# Designing a minibinder against a WapI family immunity protein

The target was a WapI family immunity protein from Leptospira levettii.

Target sequence: MIEFHSEQTNQSFLLKALGYQFPNGNESDFDDNWLNFEIEFRQDDQVSKKIDPLLLTWECIELSNWVLDFFSLPVGEKIMNLENTLCFTKREFGLDITETNIRIQIHKSLISFPIDTEEAVLDFQITESECLKISEAFGQILHSFPIVSKG

Starting binder sequence: MKEKIIELVSKIKNEEDAEKFIKSLSDEELIEAVKEILKDGGITKEQARYLFVIAQKYPDYEVRRKLIRPLGGYLFKKR

Folding the sequences together gives this model.
Amino acid sequence: MIEFHSEQTNQSFLLKALGYQFPNGNESDFDDNWLNFEIEFRQDDQVSKKIDPLLLTWECIELSNWVLDFFSLPVGEKIMNLENTLCFTKREFGLDITETNIRIQIHKSLISFPIDTEEAVLDFQITESECLKISEAFGQILHSFPIVSKG
Amino acid sequence: MKEKIIELVSKIKNEEDAEKFIKSLSDEELIEAVKEILKDGGITKEQARYLFVIAQKYPDYEVRRKLIRPLGGYLFKKR
């Protein structure tokens, strides 16, 4: 499970892979790789929880690699899922150089309560150790749900 | 008409052309048009890529998904 927590702001963002959207594997080399995720976040005393076929199997690898290198990325560097509903952005260093800011933008289609804007925005300060944990969590999804190829 | 749609798609040379094509159709017409052009093979992978990039920016999420998935299936087939 991918986890972001901030006790200072009482915010969290969680991703949990549930399984293939099409478990019988009869769609295509593309569509058989969609994974259902449980997407949960807490902000402003509200909790959102929703299931969506958020990521392809290989997108989990891309996110794993991106977050592993996070501290070396230029400020402003972004990664987003294929359907453009979830975006991670590297922001400036936080209170000290051992932490840096990651911004998570969550499209309203992934949010279980009404919002006035097109997306929710969460900011977390994370360390290199936390980046390693998050990278490993993305990578471990492939152990349960490997890339599907019919070729 | 299907033949008119195929002709319009053949003129797509960049993202701006793809955006104009996409904006010229209603949501329902666009979803059907994408299915038809991918079925008949009257579209190049380059043209499909331009459509894919614009589709990723489509405002309505349910329509966006219905465009991205068939285009993605075409683009990533035997990749």
């Amino acid at each position: 499970m991918i986890e972001f927590h901030s006790e200072q702001t009482n915010q969290s963002f969680l991703l949990k892979a549930l399984g293939y959207q099409f478990p019988n594997g009869n769609e295509s080399d593309f569509d058989d790789n969609w994974l259902n995720f449980e997407i949960e976040f807490r902000q402003d005393d509200q909790v959102s929880k929703k299931i969506d076929p958020l990521l392809l199997t290989w997108e989990c690898i891309e996110l794993s690699n991106w977050v592993l290198d996070f501290f070396s990325l230029p400020v402003g560097e972004k990664i987003m899922n294929l359907e453009n509903t979830l975006c991670f952005t590297k922001r400036e260093f936080g209170l000290d150089i051992t932490e840096t800011n990651i911004r998570i933008q969550i499209h309203k289609s992934l949010i279980s309560f009404p919002i006035d804007t097109e997306e929710a925005v969460l900011d977390f300060q994370i360390t290199e150790s936390e980046c390693l944990k998050i990278s490993e969590a993305f990578g471990q999804i492939l152990h349960s749900f490997p890339i599907v190829s019919k070729g | 008409m299907k033949e008119k749609i195929i002709e319009l798609v053949s003129k797509i040379k960049n993202e701006e052309d793809a955006e104009k094509f996409i904006k010229s159709l209603s949501d329902e017409e666009l979803i059907e048009a994408v299915k038809e052009i991918l079925k008949d093979g009257g579209i190049t992978k380059e043209q499909a890529r331009y459509l894919f990039v614009i589709a990723q920016k489509y405002p309505d999420y349910e329509v966006r998904r219905k465009l991205i998935r068939p285009l993605g299936g075409y683009l990533f087939k035997k990749r």

All structures and binding effects here are computed predictions, not measurements, and they may be mistaken.

## Binder helices 4 and 5 opposite the target's Glu83

With R69D and G72Y, the first candidate likely ranked far below the parent sequence as a binder. In the parent, Arg69 of helix 5 hydrogen-bonded to target Gln21, lay against Trp34 and formed a salt bridge with Glu83, while binder Gly72 grazed target Phe30. The candidate could not be placed reliably. Aspartate may have repelled Glu83, or tyrosine may have been too bulky.

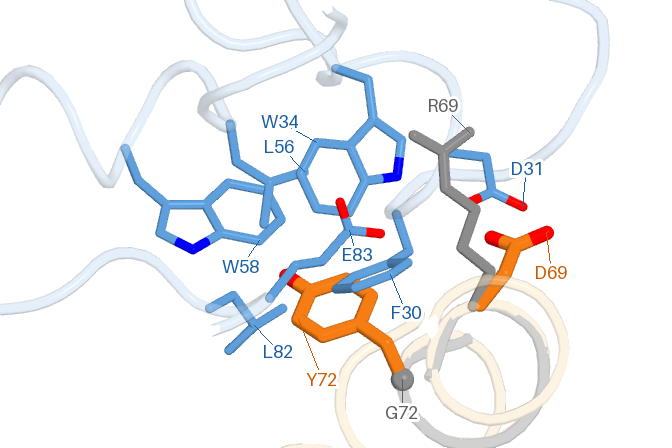
R69D and G72Y overlaid on the parent pose near target Phe30, Trp34 and Glu83, with old side chains gray, new ones orange and target residues blue. In every panel, a dashed line is a polar contact in that particular model; the text follows the consensus of the predictions, so the two can differ.

Next to the parent sequence, the F52Y, Q56V and R69E variant was predicted to bind much worse. On the binder's helix 4, Phe52 had rested against target Leu82, and Gln56 had hydrogen-bonded to the Leu82 backbone and, through its own backbone, to Asn84. No dependable pose emerged. Valine has no side-chain hydrogen-bond donor, and glutamate again reversed the charge facing Glu83, so either could have contributed.

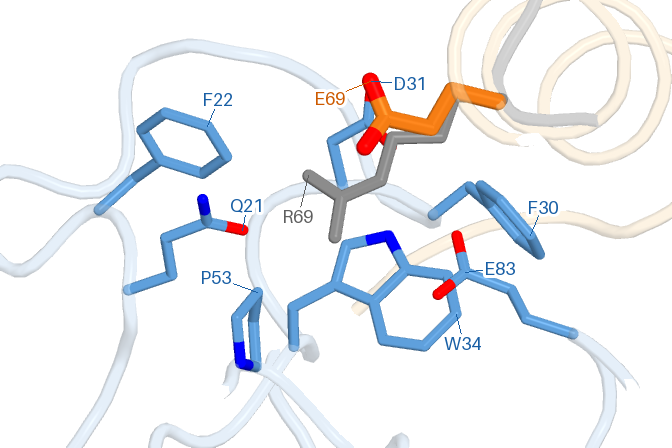
R69E overlaid on the parent pose near target Gln21, Trp34 and Glu83.

Our calculations indicated that Q56H with R65L strongly disfavored complex formation. Binder Arg65, in helix 5, had formed salt bridges with target Asp52 and Glu83 and lain against Pro53. The new binding mode was uncertain, but leucine offers those carboxylates no compensating charge, and histidine may not reproduce glutamine's reach to the target backbone.

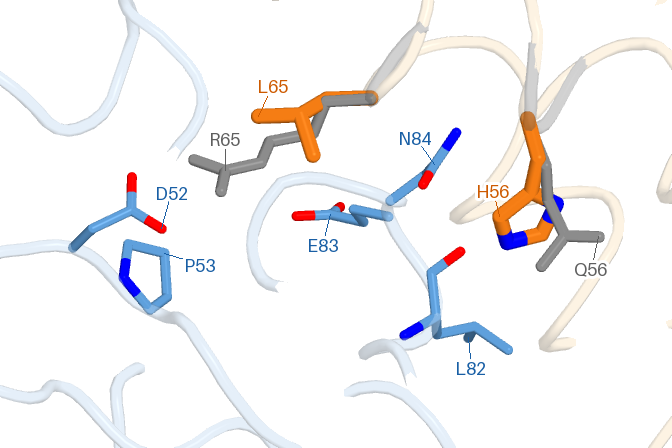
Q56H and R65L overlaid on the parent pose near target Asp52, Leu82 and Glu83.

Carrying Q56K, I68M and R69W, the next candidate likely fell far below the parent sequence as a binder. Binder Ile68 had leaned on target Glu83, beside Arg69's salt bridge. The model found no convincing arrangement. Tryptophan cannot replace that charge pairing, although the lysine and methionine may also have mattered.

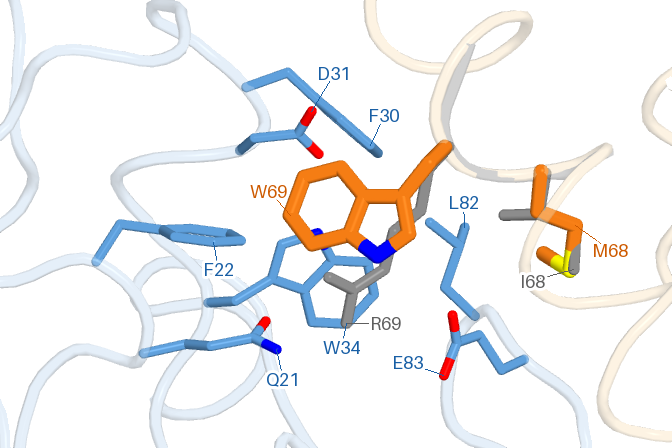
R69W and I68M overlaid on the parent pose near target Trp34, Leu82 and Glu83.

## Position 61 and the neighboring arginines

Compared with the parent sequence, the Q56R and Y61E variant was expected to bind worse. The binder's new Arg56 hydrogen-bonded to the backbones of target Asn81 and Leu82, but the bond to Asn84 was gone. Binder Tyr61, in helix 5, had hydrogen-bonded to target Asp52 and touched Thr85 and Ser109. Glu61 instead touched His107 and Ser109 and brought negative charge close to Asp52 and Glu83, a plausible source of repulsion.

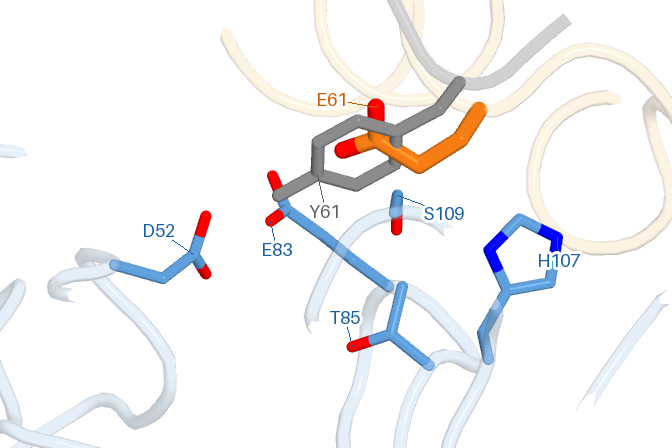
Y61E among target Asp52, Glu83, His107 and Ser109.

The calculations indicated that F52A, R65Q and R69L together heavily disfavored the complex, and no trustworthy pose resulted. Alanine removed the ring that had covered target Leu82, while glutamine and leucine left the acidic Asp52 and Glu83 without their arginine partners. The individual costs could not be separated.

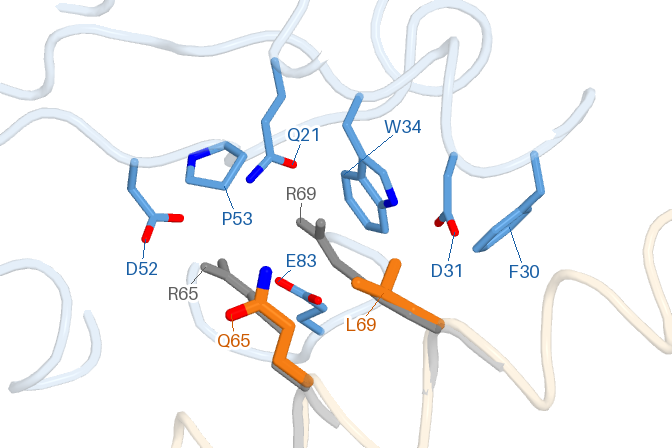
R69L and R65Q overlaid on the parent pose near target Trp34, Asp52 and Glu83.

With R65N and G73V, the binder likely ranked well beneath the parent sequence. Binder Gly73, in helix 5, had only brushed target Phe30. The candidate's placement was unresolved. Asparagine is polar but short and neutral, so it probably could not span target Asp52 and Glu83 as arginine had; valine may also have fitted the helix poorly.

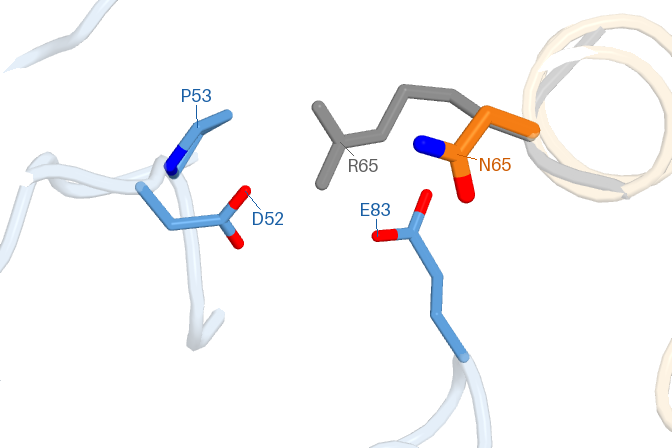
R65N overlaid on the parent pose near target Asp52, Pro53 and Glu83.

Against the parent sequence, the Q56G and R65L variant was predicted to bind far more weakly, again without a credible pose. Glycine deleted the side chain that had reached the target's Leu82 backbone and tends to loosen helices. Leucine once more removed the charge that had paired with Asp52 and Glu83.

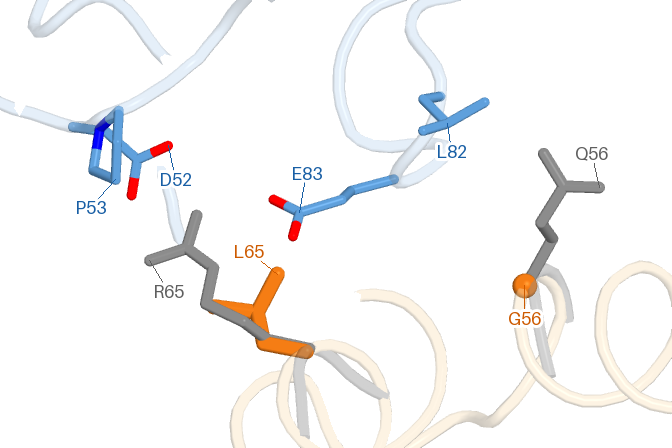
R65L and Q56G overlaid on the parent pose near target Asp52, Leu82 and Glu83.

Our calculations suggested that R65W with R69K sharply disfavored complex formation, leaving the geometry undetermined. Tryptophan put a large neutral ring where arginine had paired with target Asp52 and Glu83. Lysine kept the charge at binder position 69 but lacked the flat guanidinium group, which can hydrogen-bond while lying against a ring such as target Trp34. Whether lysine alone would serve remained unknown.

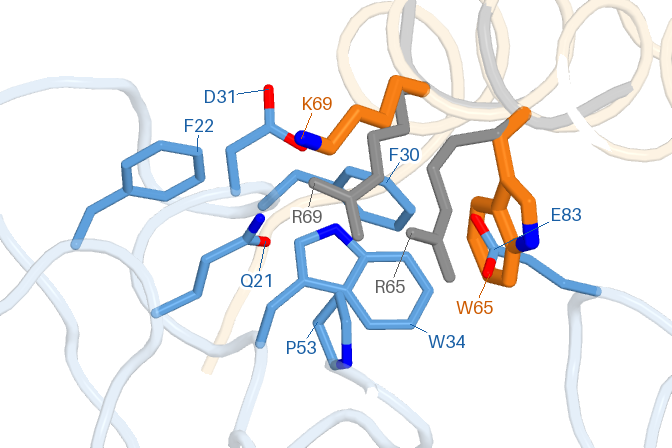
R65W and R69K overlaid on the parent pose near target Trp34, Pro53 and Glu83.

With F52Y, Y61F and R65M, the candidate probably stood far below the parent sequence as a binder. No reliable complex was modelled. Tyrosine added a hydroxyl to the ring facing target Leu82, and phenylalanine removed the one that had bonded to Asp52. Methionine offered length without charge, so Asp52 would have lost its salt bridge as well.

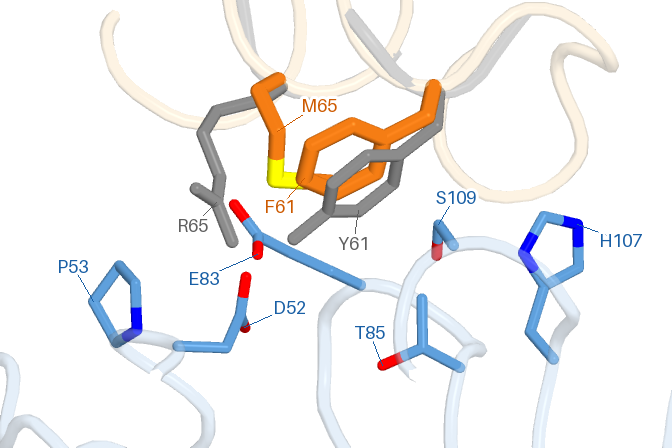
Y61F and R65M overlaid on the parent pose near target Asp52, Glu83 and Ser109.

Relative to the parent sequence, the R64V and R69F variant had much worse predicted binding and no settled pose. Binder Arg64, in helix 5, had hydrogen-bonded to the backbone of target Glu83 and Asn84, which a valine side chain cannot do. Phenylalanine might suit target Trp34 but could not replace Arg69's polar interactions.

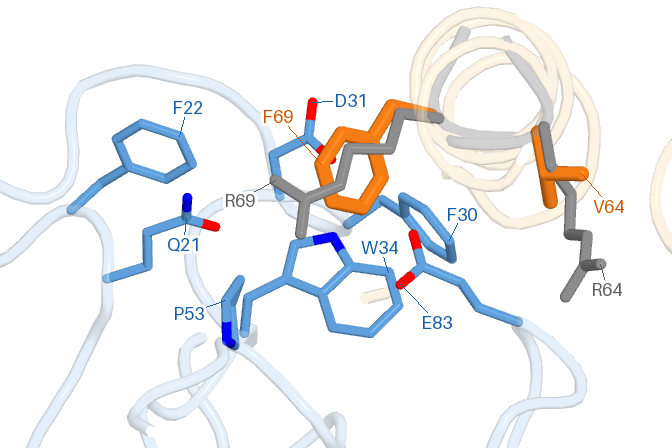
R69F and R64V overlaid on the parent pose near target Gln21, Trp34 and Glu83.

The calculations indicated that Y61I with F76W favored complex formation. Binder Ile61 gave up tyrosine's hydrogen bond to target Asp52 but still nestled against Thr85 and Ser109, so that bond appeared dispensable. Farther along helix 5, Phe76 had touched only target Phe30, whereas the larger Trp76 also reached Trp58. Broader aromatic contact may explain the gain, though neither mutation was tested alone. This candidate became the parent sequence.

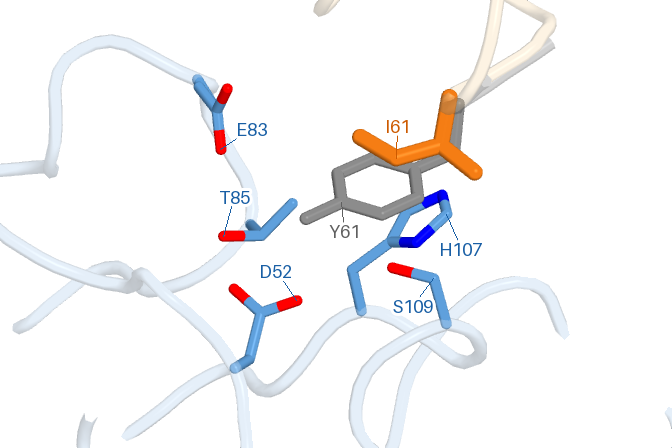
Y61I beside target Asp52, Thr85, His107 and Ser109.

With F52W and R64E, the binder likely ranked far below the new parent sequence. Binder Trp52 still met target Leu82. Glu64 touched target Glu83 but could not donate arginine's hydrogen bonds to the backbone, and binder Gln56 also lost its bond to Leu82. Binder Ile61 and Ile68 gained contact with target His107 and Leu82, respectively, but this apparently did not offset the weakened hold on the loop.

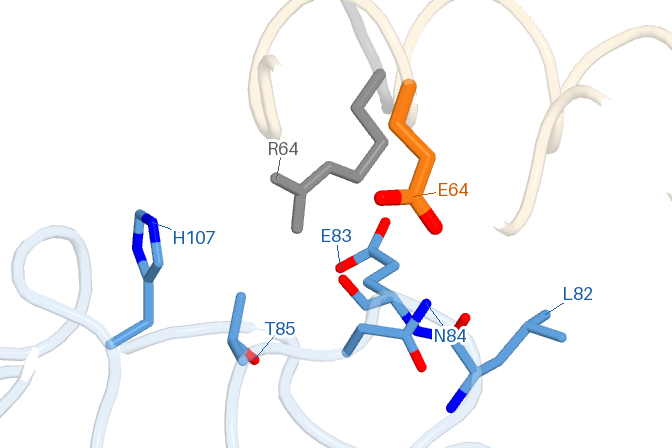
R64E beside target Leu82, Glu83 and Asn84.

## The rim and the surface around the target's Phe30

Next to the parent sequence, the R49E and P70R variant was predicted to bind better. Neither binder position, 49 in helix 4 or 70 in helix 5, touched the target consistently before or after, although binder Ile68 gained contact with target Leu82. The contacts did not really explain the result. Proline disrupts helical hydrogen bonding, so replacing it may have steadied helix 5. Both mutations were carried forward.

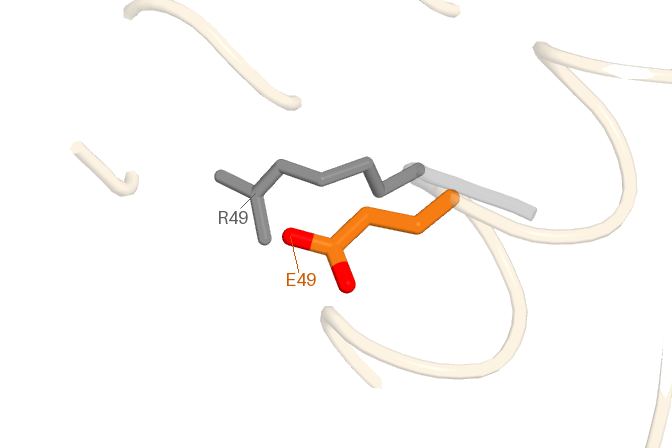
R49E, with no target residue close enough to be drawn.

Our calculations indicated that T44D with G72A was roughly neutral toward complex formation. Binder position 44, in a loop, made no lasting target contact with either side chain. Ala72 turned glycine's glancing touch on target Phe30 into a firmer one, suggesting room for a methyl group, but the pair brought no clear benefit. The parent sequence was retained.

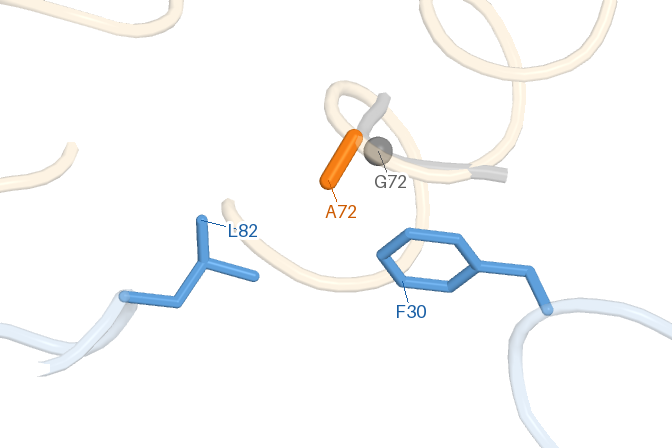
G72A near target Phe30 and Leu82.

With F52Y and W76S, the candidate likely dropped far below the parent sequence as a binder. Binder Trp76 had covered target Asp29, Phe30 and Trp58, whereas the small Ser76 only skimmed Ser28 and Phe30. Binder Tyr52 stayed against target Leu82, and Gln56 touched that residue but lost its hydrogen bond to it. Binder Arg64 gained contact with target Glu83. Uncovering the aromatic patch was a likely cost, although the tyrosine may have contributed.

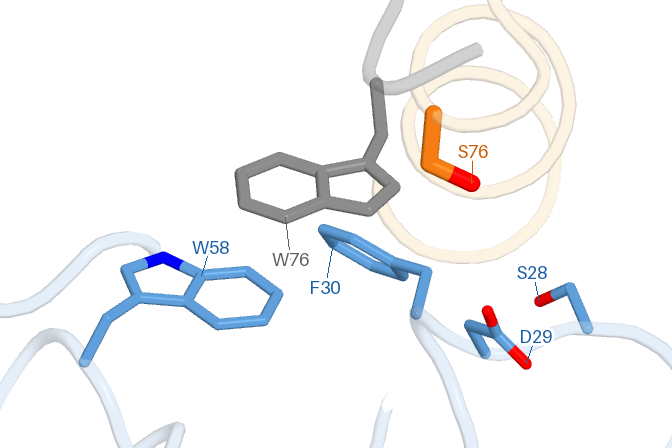
W76S near target Ser28, Asp29, Phe30 and Trp58.

Beside the parent sequence, the R65D and R69A variant was expected to bind much worse, and its position on the target was uncertain. Aspartate put negative charge where binder Arg65 had paired with target Asp52 and Glu83. Alanine was presumably too short to reach target Gln21 and Trp34, Arg69's partners in this parent.

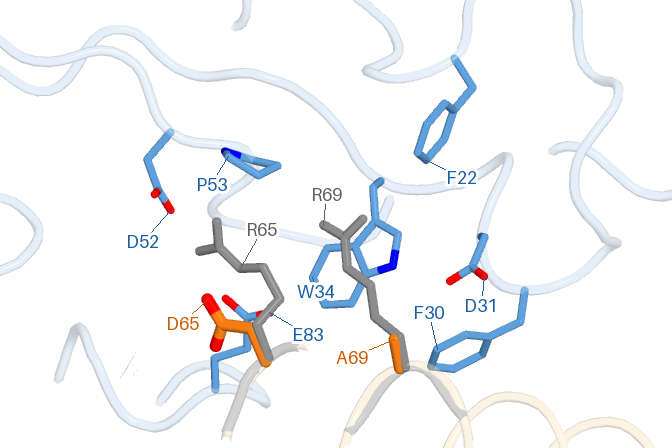
R69A and R65D overlaid on the parent pose near target Trp34, Asp52 and Glu83.

The calculations indicated that K57N, I68A and G73E together favored complex formation. In the binder's helix 4, Lys57 had made no persistent contact, while Asn57 hydrogen-bonded to target Asn84. Binder Ala68 kept isoleucine's contact with target Glu83 but lost Leu82. Binder Glu73 lay more fully against target Phe30 than glycine had, though near the like-charged Asp31, and binder Arg70 now formed a salt bridge with Asp31. The new polar contacts may have outweighed that repulsion, but no single mutation could be credited. All three were kept.

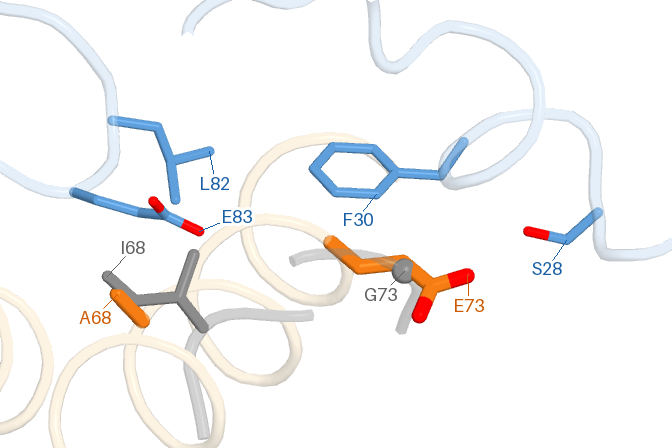
I68A and G73E near target Phe30, Leu82 and Glu83.

## What the target asks of a binder

That last candidate was the best overall, with a confidently modelled interface and far better predicted binding than the start. It carried R49E, K57N, Y61I, I68A, P70R, G73E and F76W.

Final binder sequence: MKEKIIELVSKIKNEEDAEKFIKSLSDEELIEAVKEILKDGGITKEQAEYLFVIAQNYPDIEVRRKLARRLGEYLWKKR

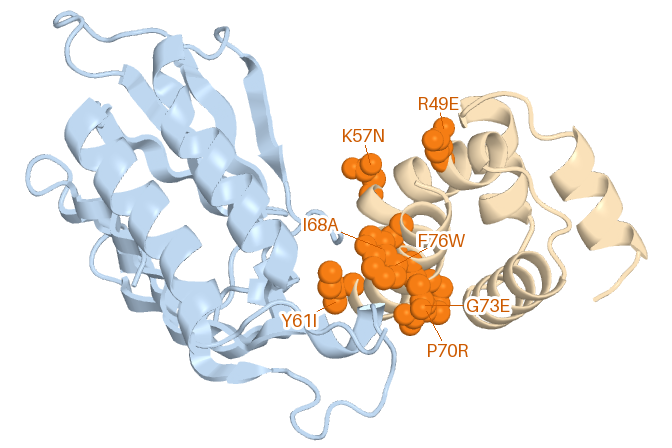
The final complex, with the target pale blue, the binder pale orange and side chains that differ from the start as orange spheres.

The predictions favored arginine at binder positions 65 and 69, facing target Asp52, Glu83, Gln21 and Trp34. Every candidate replacing either fared far worse, although each carried other mutations too. Along the target's loop from Leu82 to Asn84, they favored binder Phe52 for nonpolar contact and Gln56, Asn57 and Arg64 for hydrogen bonds. They also favored a large aromatic, Trp76, over target Phe30 and Trp58, a nonpolar Ile61 by Ser109, and arginine in place of proline at binder position 70, near target Asp31. Alanine was tolerated at binder position 68.

The predictions argued against acidic residues at binder positions 61, 64, 65 and 69, neutral replacements for those arginines, and a small side chain at 76. Negative charge was accepted at binder position 73, where Arg70 paired with the nearby target Asp31.